User: The target is a helix-turn-helix domain-containing protein from Micromonospora, and the binder is a 93-residue minibinder.

Target: MSLSTGMAASVMPTEGAERRKAAAMEEFLVRHPLAAGEGVARLVSADGEEVEVPAQMFDVLHQISAMLARGDGVAISAISRELTTTEAARLLGMSRPTLVRLLENGSIASHRVGSHRRLFLRDVLAFRQRQMEERRKSYEALMWESDALGFTDDV

Starting binder: PSLFERFLEAARKAVAELRKLLGKPLTKEDKQKLTDLFMVAQEILSHKAAEGEEVHETFTTMLQQAGEGAEPRLAEFTLKYVNGVVSLDPEVQ

Modelled complex:
């Protein structure tokens, strides 16, 4: 089972005026397809500032508009970024050999691309968060232990 | 012992010294600040040690941030703790 597609933003199905707006947008985009070198789509703010819409994003917008116009909800997922063992070790603040030992004992999920190990960024970040939570608990337990020792030392 | 275990032991000794200095129990706020300090110091030193970098200047900056607005005795203790942890790298002195 692949967990490589991370949590995505979701848009609930639209109804009424908002669905009609999505349908109008879909029809507009169909009538005005962007061909290479013929023009660009722009977003315009209320104060007149403009930004060019990348062609790839224009295609995504068209697809989203069509789904909303049909009354569908939309879920958008990102493809998870992959890290080399060197990049992951740097992010985790450990040596590469230390990371390799963790990979070999299964502490962090990894996979291979050809002869090279790779890790998904989400798995590295999840491990870092878990490790930080465990370490914080150790320091917090230290504070309770110190209270007990300080009382004993007074005797 | 792992690098984390060495940090933990240094923290244990430092807190024991602080309690003797204060002569009273640590407040909940004191414990929170110390925990945050230990977590941040450990993270920075682990990254710098893994990269072979000197940690002296970065650690001093962090100490200033951790000690701002703190009680003078807690700020002084924080500096002593950082010096104890940083002595794991002789170039930090």

Every structure and every binding outcome here is computed; none has been measured. The best design so far is "the incumbent", and each variant is compared with it. The first variant carries R12N on helix 1 and Q42E on helix 2. How does it do?

Advisor: It underperforms in silico, so the start remains the incumbent. Arg12 lies against the target's Leu142 and forms a salt bridge with its Glu145; Asn12 keeps only the Leu142 contact. Glu42 gains a salt bridge with the target's Arg135 and still hydrogen-bonds to Tyr139. The pose also shifts. Losing the positive charge opposite Glu145 probably costs more than the new salt bridge returns.

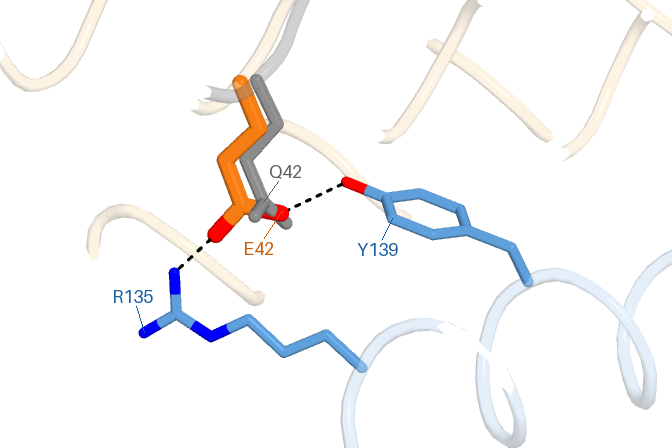
Q42E beside the target's Arg135 and Tyr139, with the old side chain gray, the new one orange and the target's residues blue. The close-ups each come from a single predicted structure, whose polar contacts are dashed; a bond that most other predictions lack is treated as absent in the text.

User: Starting again from the incumbent, what about K31R with E43D, both on helix 2?

Advisor: Computed binding is about level, and neither edit is kept. Lys31 touches the target's Met143 and pairs with Asp147; Arg31 keeps the Met143 contact, but the salt bridge is no longer seen. Asp43 preserves Glu43's salt bridge with the target's Arg128. Both edits conserve charge, which may be why so little changes.

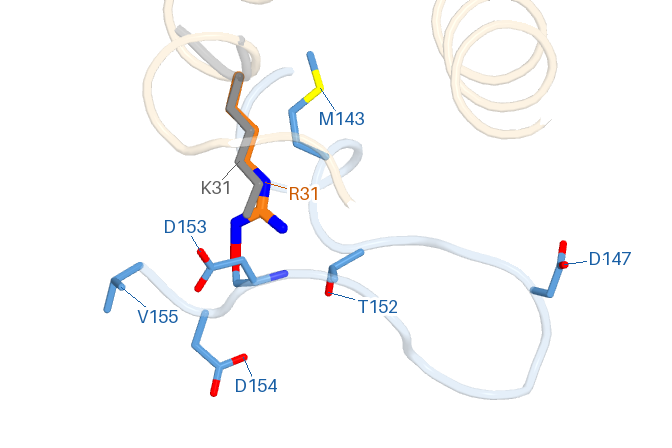
K31R near the target's Met143 and Asp147.

User: Next, L8Y and R12L, both on helix 1.

Advisor: Predicted affinity decreases, and the incumbent stands. Leu8 sits against the target's Ser138, Tyr139 and Leu142. Tyr8 loses the Tyr139 contact but gains a hydrogen bond to Glu145. Leu12 still touches Leu142, yet cannot form Arg12's salt bridge with Glu145. A hydrogen bond from the larger, more polar Tyr8 seems a poor substitute for that charge pair, though the two edits can't be separated.

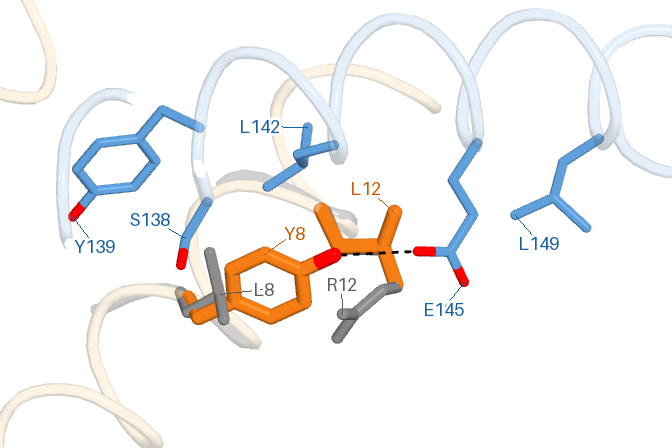
L8Y and R12L near the target's Tyr139, Leu142 and Glu145.

User: Now R19N, on helix 1, with Q42M, on helix 2.

Advisor: The modelled interface improves, and both edits carry forward in a new incumbent. Arg19 hydrogen-bonds to the backbone of the target's Ser146 and pairs with Asp147. Asn19 gives up that salt bridge, but its side chain hydrogen-bonds to the backbone of both Ser146 and Leu149, and it touches Phe151. Gln42 contacts Arg135 and Tyr139, with a hydrogen bond to the latter; Met42 keeps only Arg135. Nearby, Phe7 gains Tyr139 while Arg12 and Val15 reach Leu149. Asn19's small polar side chain may suit the exposed backbone there, but the gain can't be divided between the edits.

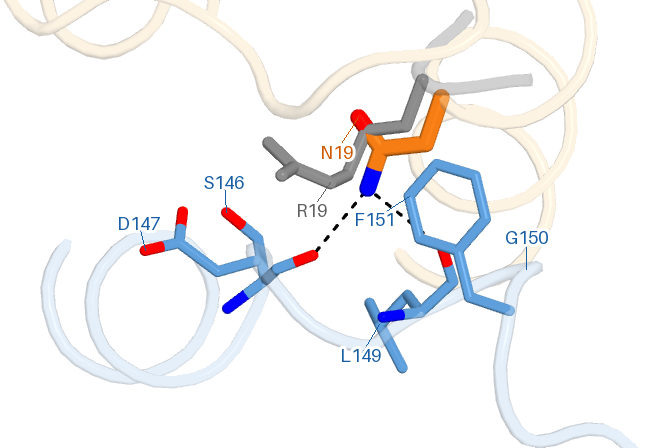
R19N near the target's Ser146, Asp147, Leu149 and Phe151.

User: On this new incumbent, try T35I and V40P in helix 2.

Advisor: The pair is computed to be unfavorable and is dropped. Thr35 touches the target's Arg136 and Tyr139; Ile35 keeps both and adds Glu140 and Met143. Residue 40 has no steady target contact before or after. The contacts therefore don't explain the loss. Proline tends to disrupt helices, so V40P is a plausible culprit, but this variant alone can't prove it.

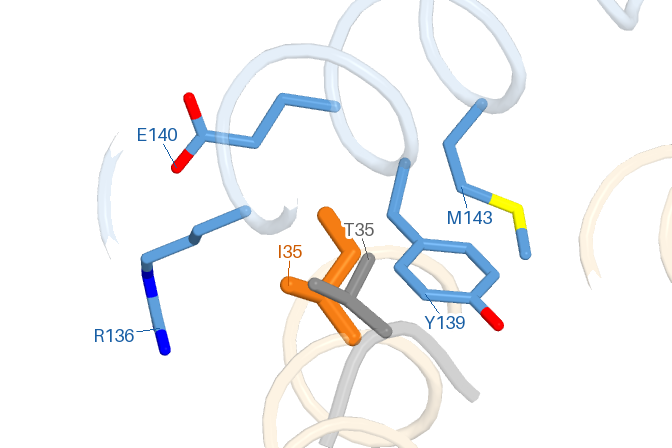
T35I near the target's Arg136, Tyr139, Glu140 and Met143.

User: And P25V, in the loop between the helices, with D36T on helix 2?

Advisor: Computed binding goes down, and the incumbent is unchanged. Pro25 touches the target's Asp147 and Phe151, while Val25 keeps only Asp147. Asp36 forms a salt bridge with Arg136, but Thr36 merely grazes it. Removing a negative charge that faces an arginine is a likely cost, though P25V may contribute too.

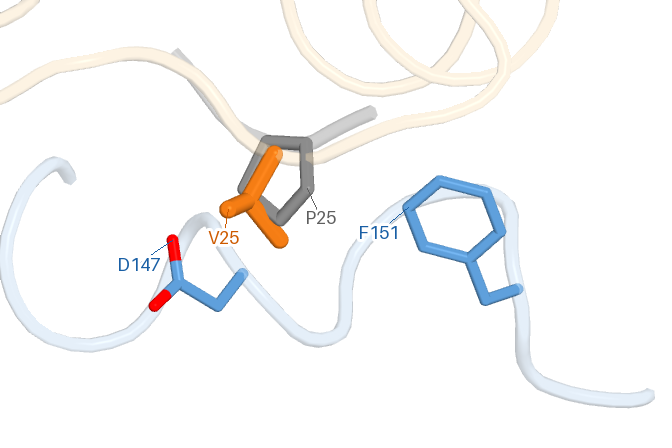
P25V near the target's Asp147 and Phe151.

User: What if the two newer residues become N19L and M42I?

Advisor: This variant underperforms in silico, so Asn19 and Met42 stay. Leu19 loses the hydrogen bonds to the target's Ser146 and Leu149 backbone and the Phe151 contact, resting only on Ser146. Ile42 still touches Arg135. A greasy side chain can't replace Asn19's hydrogen bonds, which probably matters here.

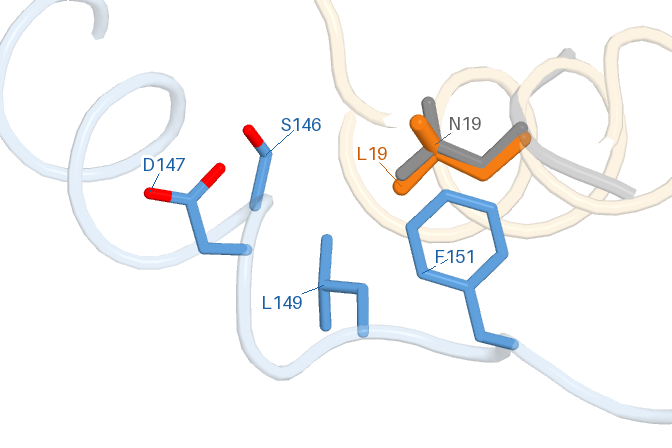
N19L near the target's Ser146, Leu149 and Phe151.

User: Next, M39R and E43F, both on helix 2.

Advisor: Predicted affinity falls sharply, and neither is adopted. Met39 nestles among the target's Met132, Arg135, Arg136 and Tyr139, while Glu43 pairs with Arg128. The variant has no dependable predicted placement, so its new contacts can't be read. M39R likely sets positive charge against positive charge, while E43F removes a negative one.

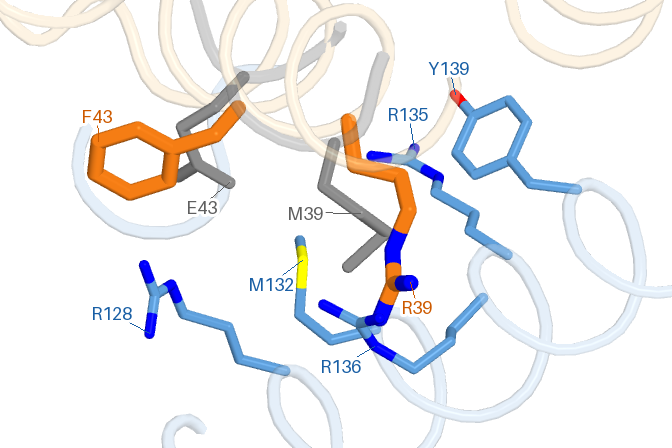
M39R and E43F, laid onto the earlier design's pose, near the target's Arg128, Met132, Arg135 and Arg136.

User: How about N19G with M42L?

Advisor: The modelled interface deteriorates badly, leaving the incumbent in place. Gly19 has no steady target contact, so the hydrogen bonds to the Ser146 and Leu149 backbone vanish along with the Phe151 contact. Leu42 keeps Arg135. Glycine has no side chain to offer, a probable part of the cost, although M42L came with it.

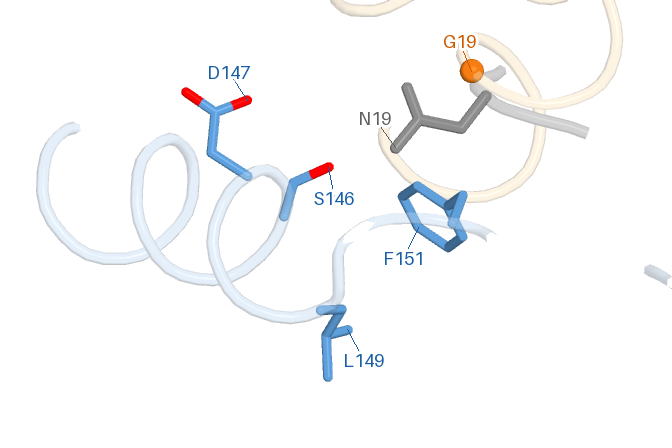
N19G near the target's Ser146, Leu149 and Phe151.

User: Then F38L and S46V, also on helix 2.

Advisor: The pair is computed to be unfavorable and goes no further. Phe38 lies against the target's Tyr139 and Met143, and its backbone hydrogen-bonds to Tyr139. Leu38 retains only the Tyr139 packing. Val46 sits more firmly on Gly93 than Ser46 did. Leucine is smaller and lacks an aromatic ring, which may leave this spot less well filled.

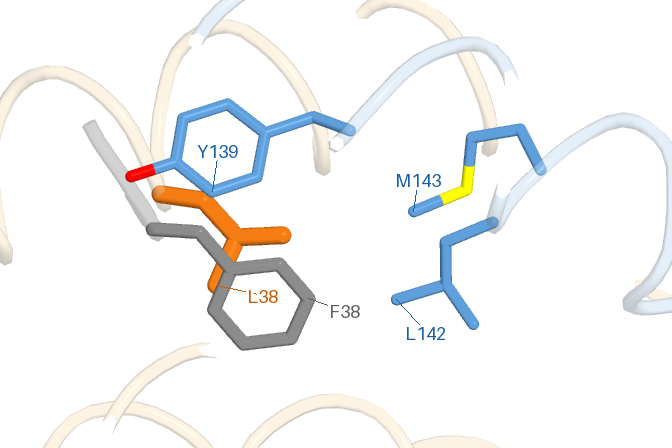
F38L near the target's Tyr139, Leu142 and Met143.

User: What about L8V on helix 1 with F38T on helix 2?

Advisor: Computed binding drops steeply, so both original residues remain. In the incumbent, Leu8 touches the target's Ser138 and Tyr139, and Phe38 covers Tyr139 and Met143. No trustworthy pose emerges for the variant. Both edits trim nonpolar bulk, and F38T also adds polarity, so a weakened greasy contact is the likeliest reading.

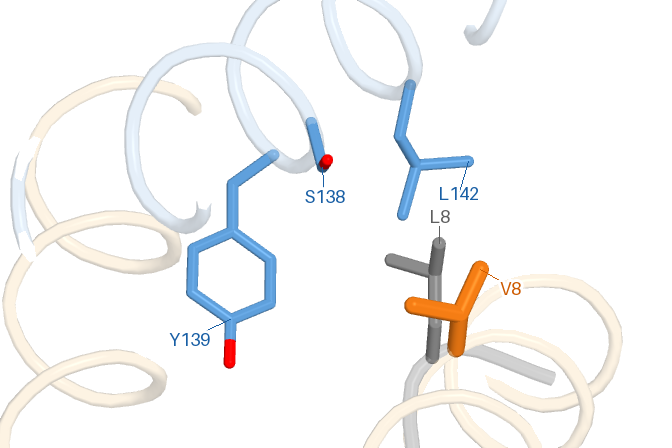
L8V, laid onto the earlier design's pose, near the target's Ser138, Tyr139 and Leu142.

User: Try L8A and A16I, both on helix 1.

Advisor: Predicted affinity decreases, and the incumbent holds. Ala8 only brushes the target's Tyr139 and Leu142, where Leu8 had firmer contact with Ser138 and Tyr139. Ile16 touches Leu149, just as Ala16 did. The lost bulk at position 8 is a reasonable suspect, since the larger Ile16 gains no new partner.

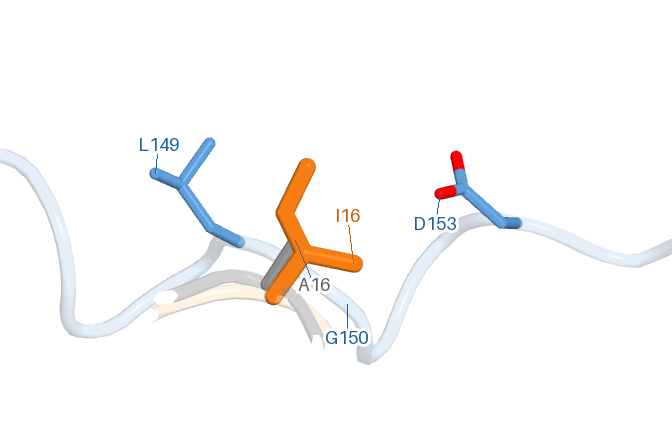
A16I near the target's Leu149, Gly150 and Asp153.

User: Now N19Y on helix 1 and K31F on helix 2.

Advisor: This one underperforms by a wide margin in silico and is discarded. Asn19 supplies the hydrogen bonds to the Ser146 and Leu149 backbone. Lys31 bonds to the backbone of the target's Met143 and pairs with Asp147. The variant's placement is too uncertain to show what replaces them. Phe31 cannot carry Lys31's positive charge, a likely loss beside Asp147, but N19Y may share the blame.

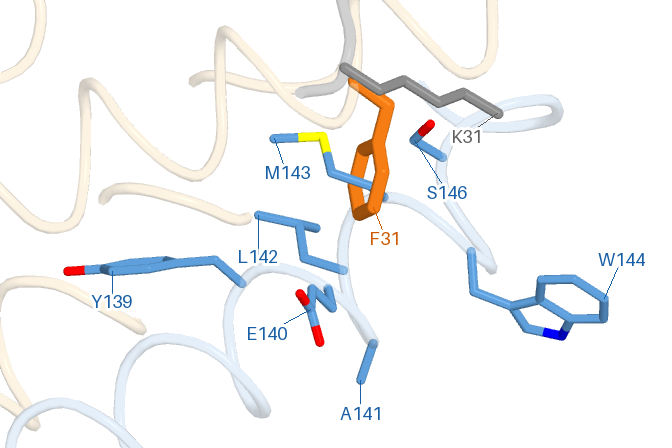
K31F, laid onto the earlier design's pose, near the target's Met143 and Ser146.

User: And R12N on helix 1 with P25I in the loop?

Advisor: The modelled interface worsens greatly, and the incumbent survives. Arg12 touches the target's Leu142 and Leu149 and pairs with Glu145; Pro25 touches Asp147 and Phe151. The variant's pose can't be relied on. Asn12 has no charge to offer Glu145, which probably hurts, while the effect of P25I can't be isolated.

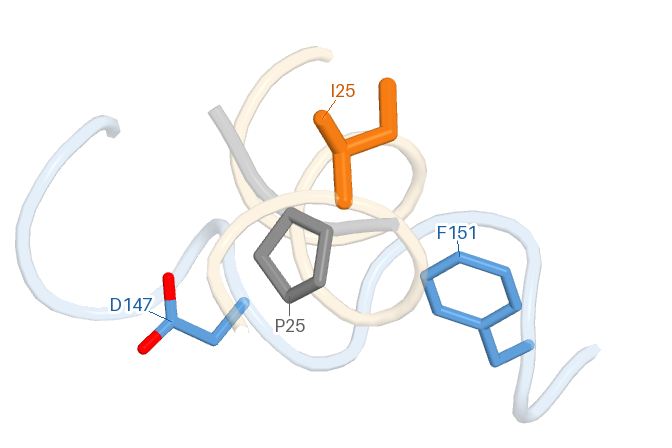
P25I, laid onto the earlier design's pose, near the target's Asp147 and Phe151.

User: T35I again, this time with Q65V in a loop.

Advisor: Computed binding goes up, and both edits join the incumbent. Ile35 once more keeps the target's Arg136 and Tyr139 and adds Glu140 and Met143. Residue 65 has no steady target contact either way. Glu43 gains a salt bridge with Arg135, while Phe38's backbone loses its hydrogen bond to Tyr139. Ile35's wider nonpolar contact plausibly helps. The same edit lost alongside V40P, which adds to the suspicion about that proline, but Q65V's share is unknown.

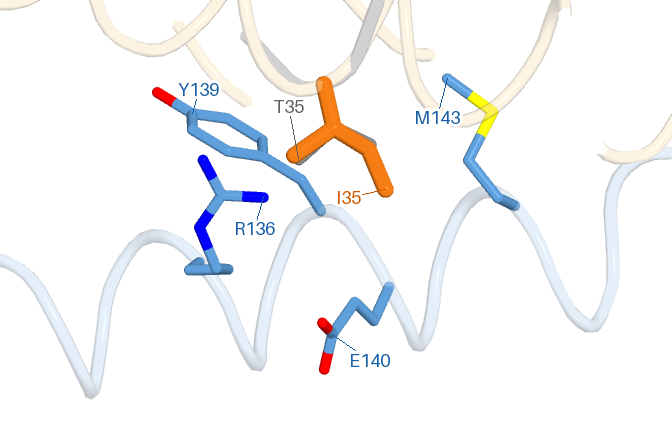
T35I, paired with Q65V, near the target's Arg136, Tyr139, Glu140 and Met143.

User: From this incumbent, N19R returns the original arginine, with E51R at the other end of the interface on helix 2.

Advisor: Predicted affinity is essentially unchanged, so neither edit is carried forward. Arg19 hydrogen-bonds to the target's Ser146, pairs with Asp147 and touches Phe151, replacing Asn19's bonds to the Ser146 and Leu149 backbone. Glu51 only grazed Arg90, and Arg51 has no steady contact. Two different polar side chains apparently serve at position 19, so Asn19 may not be essential to the earlier gain.

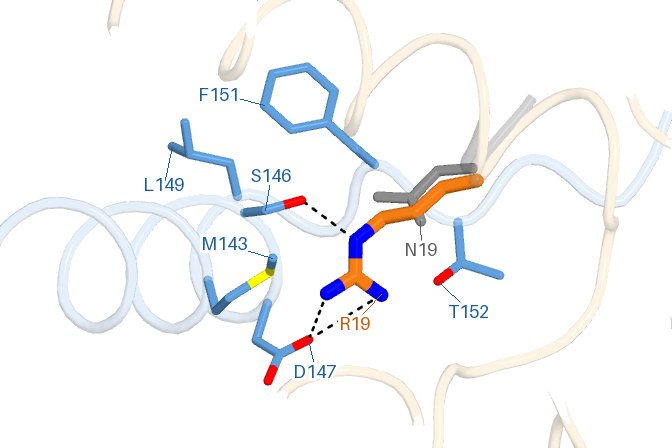
N19R near the target's Ser146, Asp147, Leu149 and Phe151.

User: Finally for position 35, I35S, with G23L in the loop.

Advisor: The variant is computed to be strongly unfavorable and is rejected. Ser35 only skims the target's Arg136, Tyr139, Glu140 and Met143, which Ile35 held firmly. Leu23 loses Gly23's faint contact with Phe151, and Asn19 lets go of Phe151 as well. Serine is small and polar, a probable handicap in this greasy spot, though G23L could also contribute.

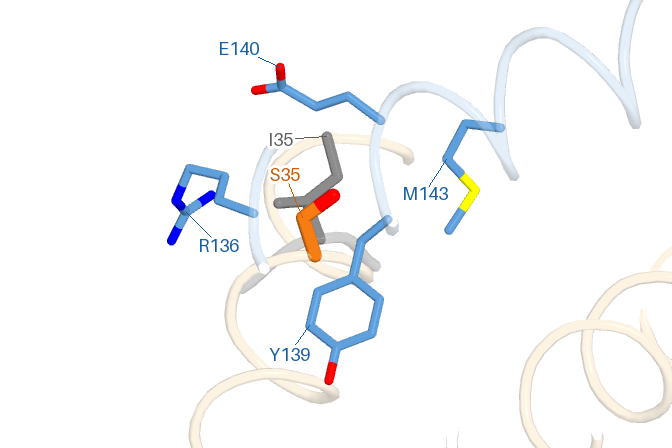
I35S near the target's Arg136, Tyr139, Glu140 and Met143.

User: Which design is best overall?

Advisor: The incumbent carrying R19N, Q42M, T35I and Q65V. Its predicted affinity is far higher than the start's, and its modelled interface is confident. Whether it really binds is unknown.

Final binder: PSLFERFLEAARKAVAELNKLLGKPLTKEDKQKLIDLFMVAMEILSHKAAEGEEVHETFTTMLQVAGEGAEPRLAEFTLKYVNGVVSLDPEVQ

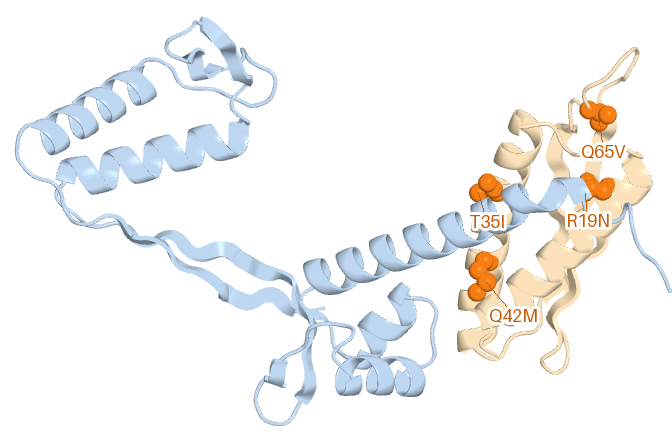
The whole final complex, with the target pale blue, the binder pale orange and the side chains that differ from the start shown as orange spheres.

User: So what does this target want from a binder?

Advisor: The predictions favor two helices that lay a nonpolar face along the target's Tyr139, Leu142 and Met143, with charges matched around it. On helix 1, keep Leu8, since Tyr, Val and Ala all came with losses. On helix 2, keep Phe38 and Met39, and favor Ile35 over Ser35. Met42 sits in the best design, while variants with Glu, Ile or Leu there did worse, always alongside another edit.

For charge, favor a positive residue at 12, facing Glu145, and at 31, near Asp147. Favor negative ones at 36 and 43, facing Arg136, Arg128 and Arg135; Asp serves about as well as Glu at 43. At 19, favor a polar side chain that can hydrogen-bond around Ser146: Asn and Arg look similar, whereas variants with Leu, Gly or Tyr fell behind. Pro25 is also worth keeping, though its evidence is less direct.

Avoid adding positive charge beside the target's arginines, stripping charge from the salt bridges, shrinking the nonpolar contacts, or placing proline within helix 2. Because the edits came in pairs, these are leanings rather than proven single-residue effects.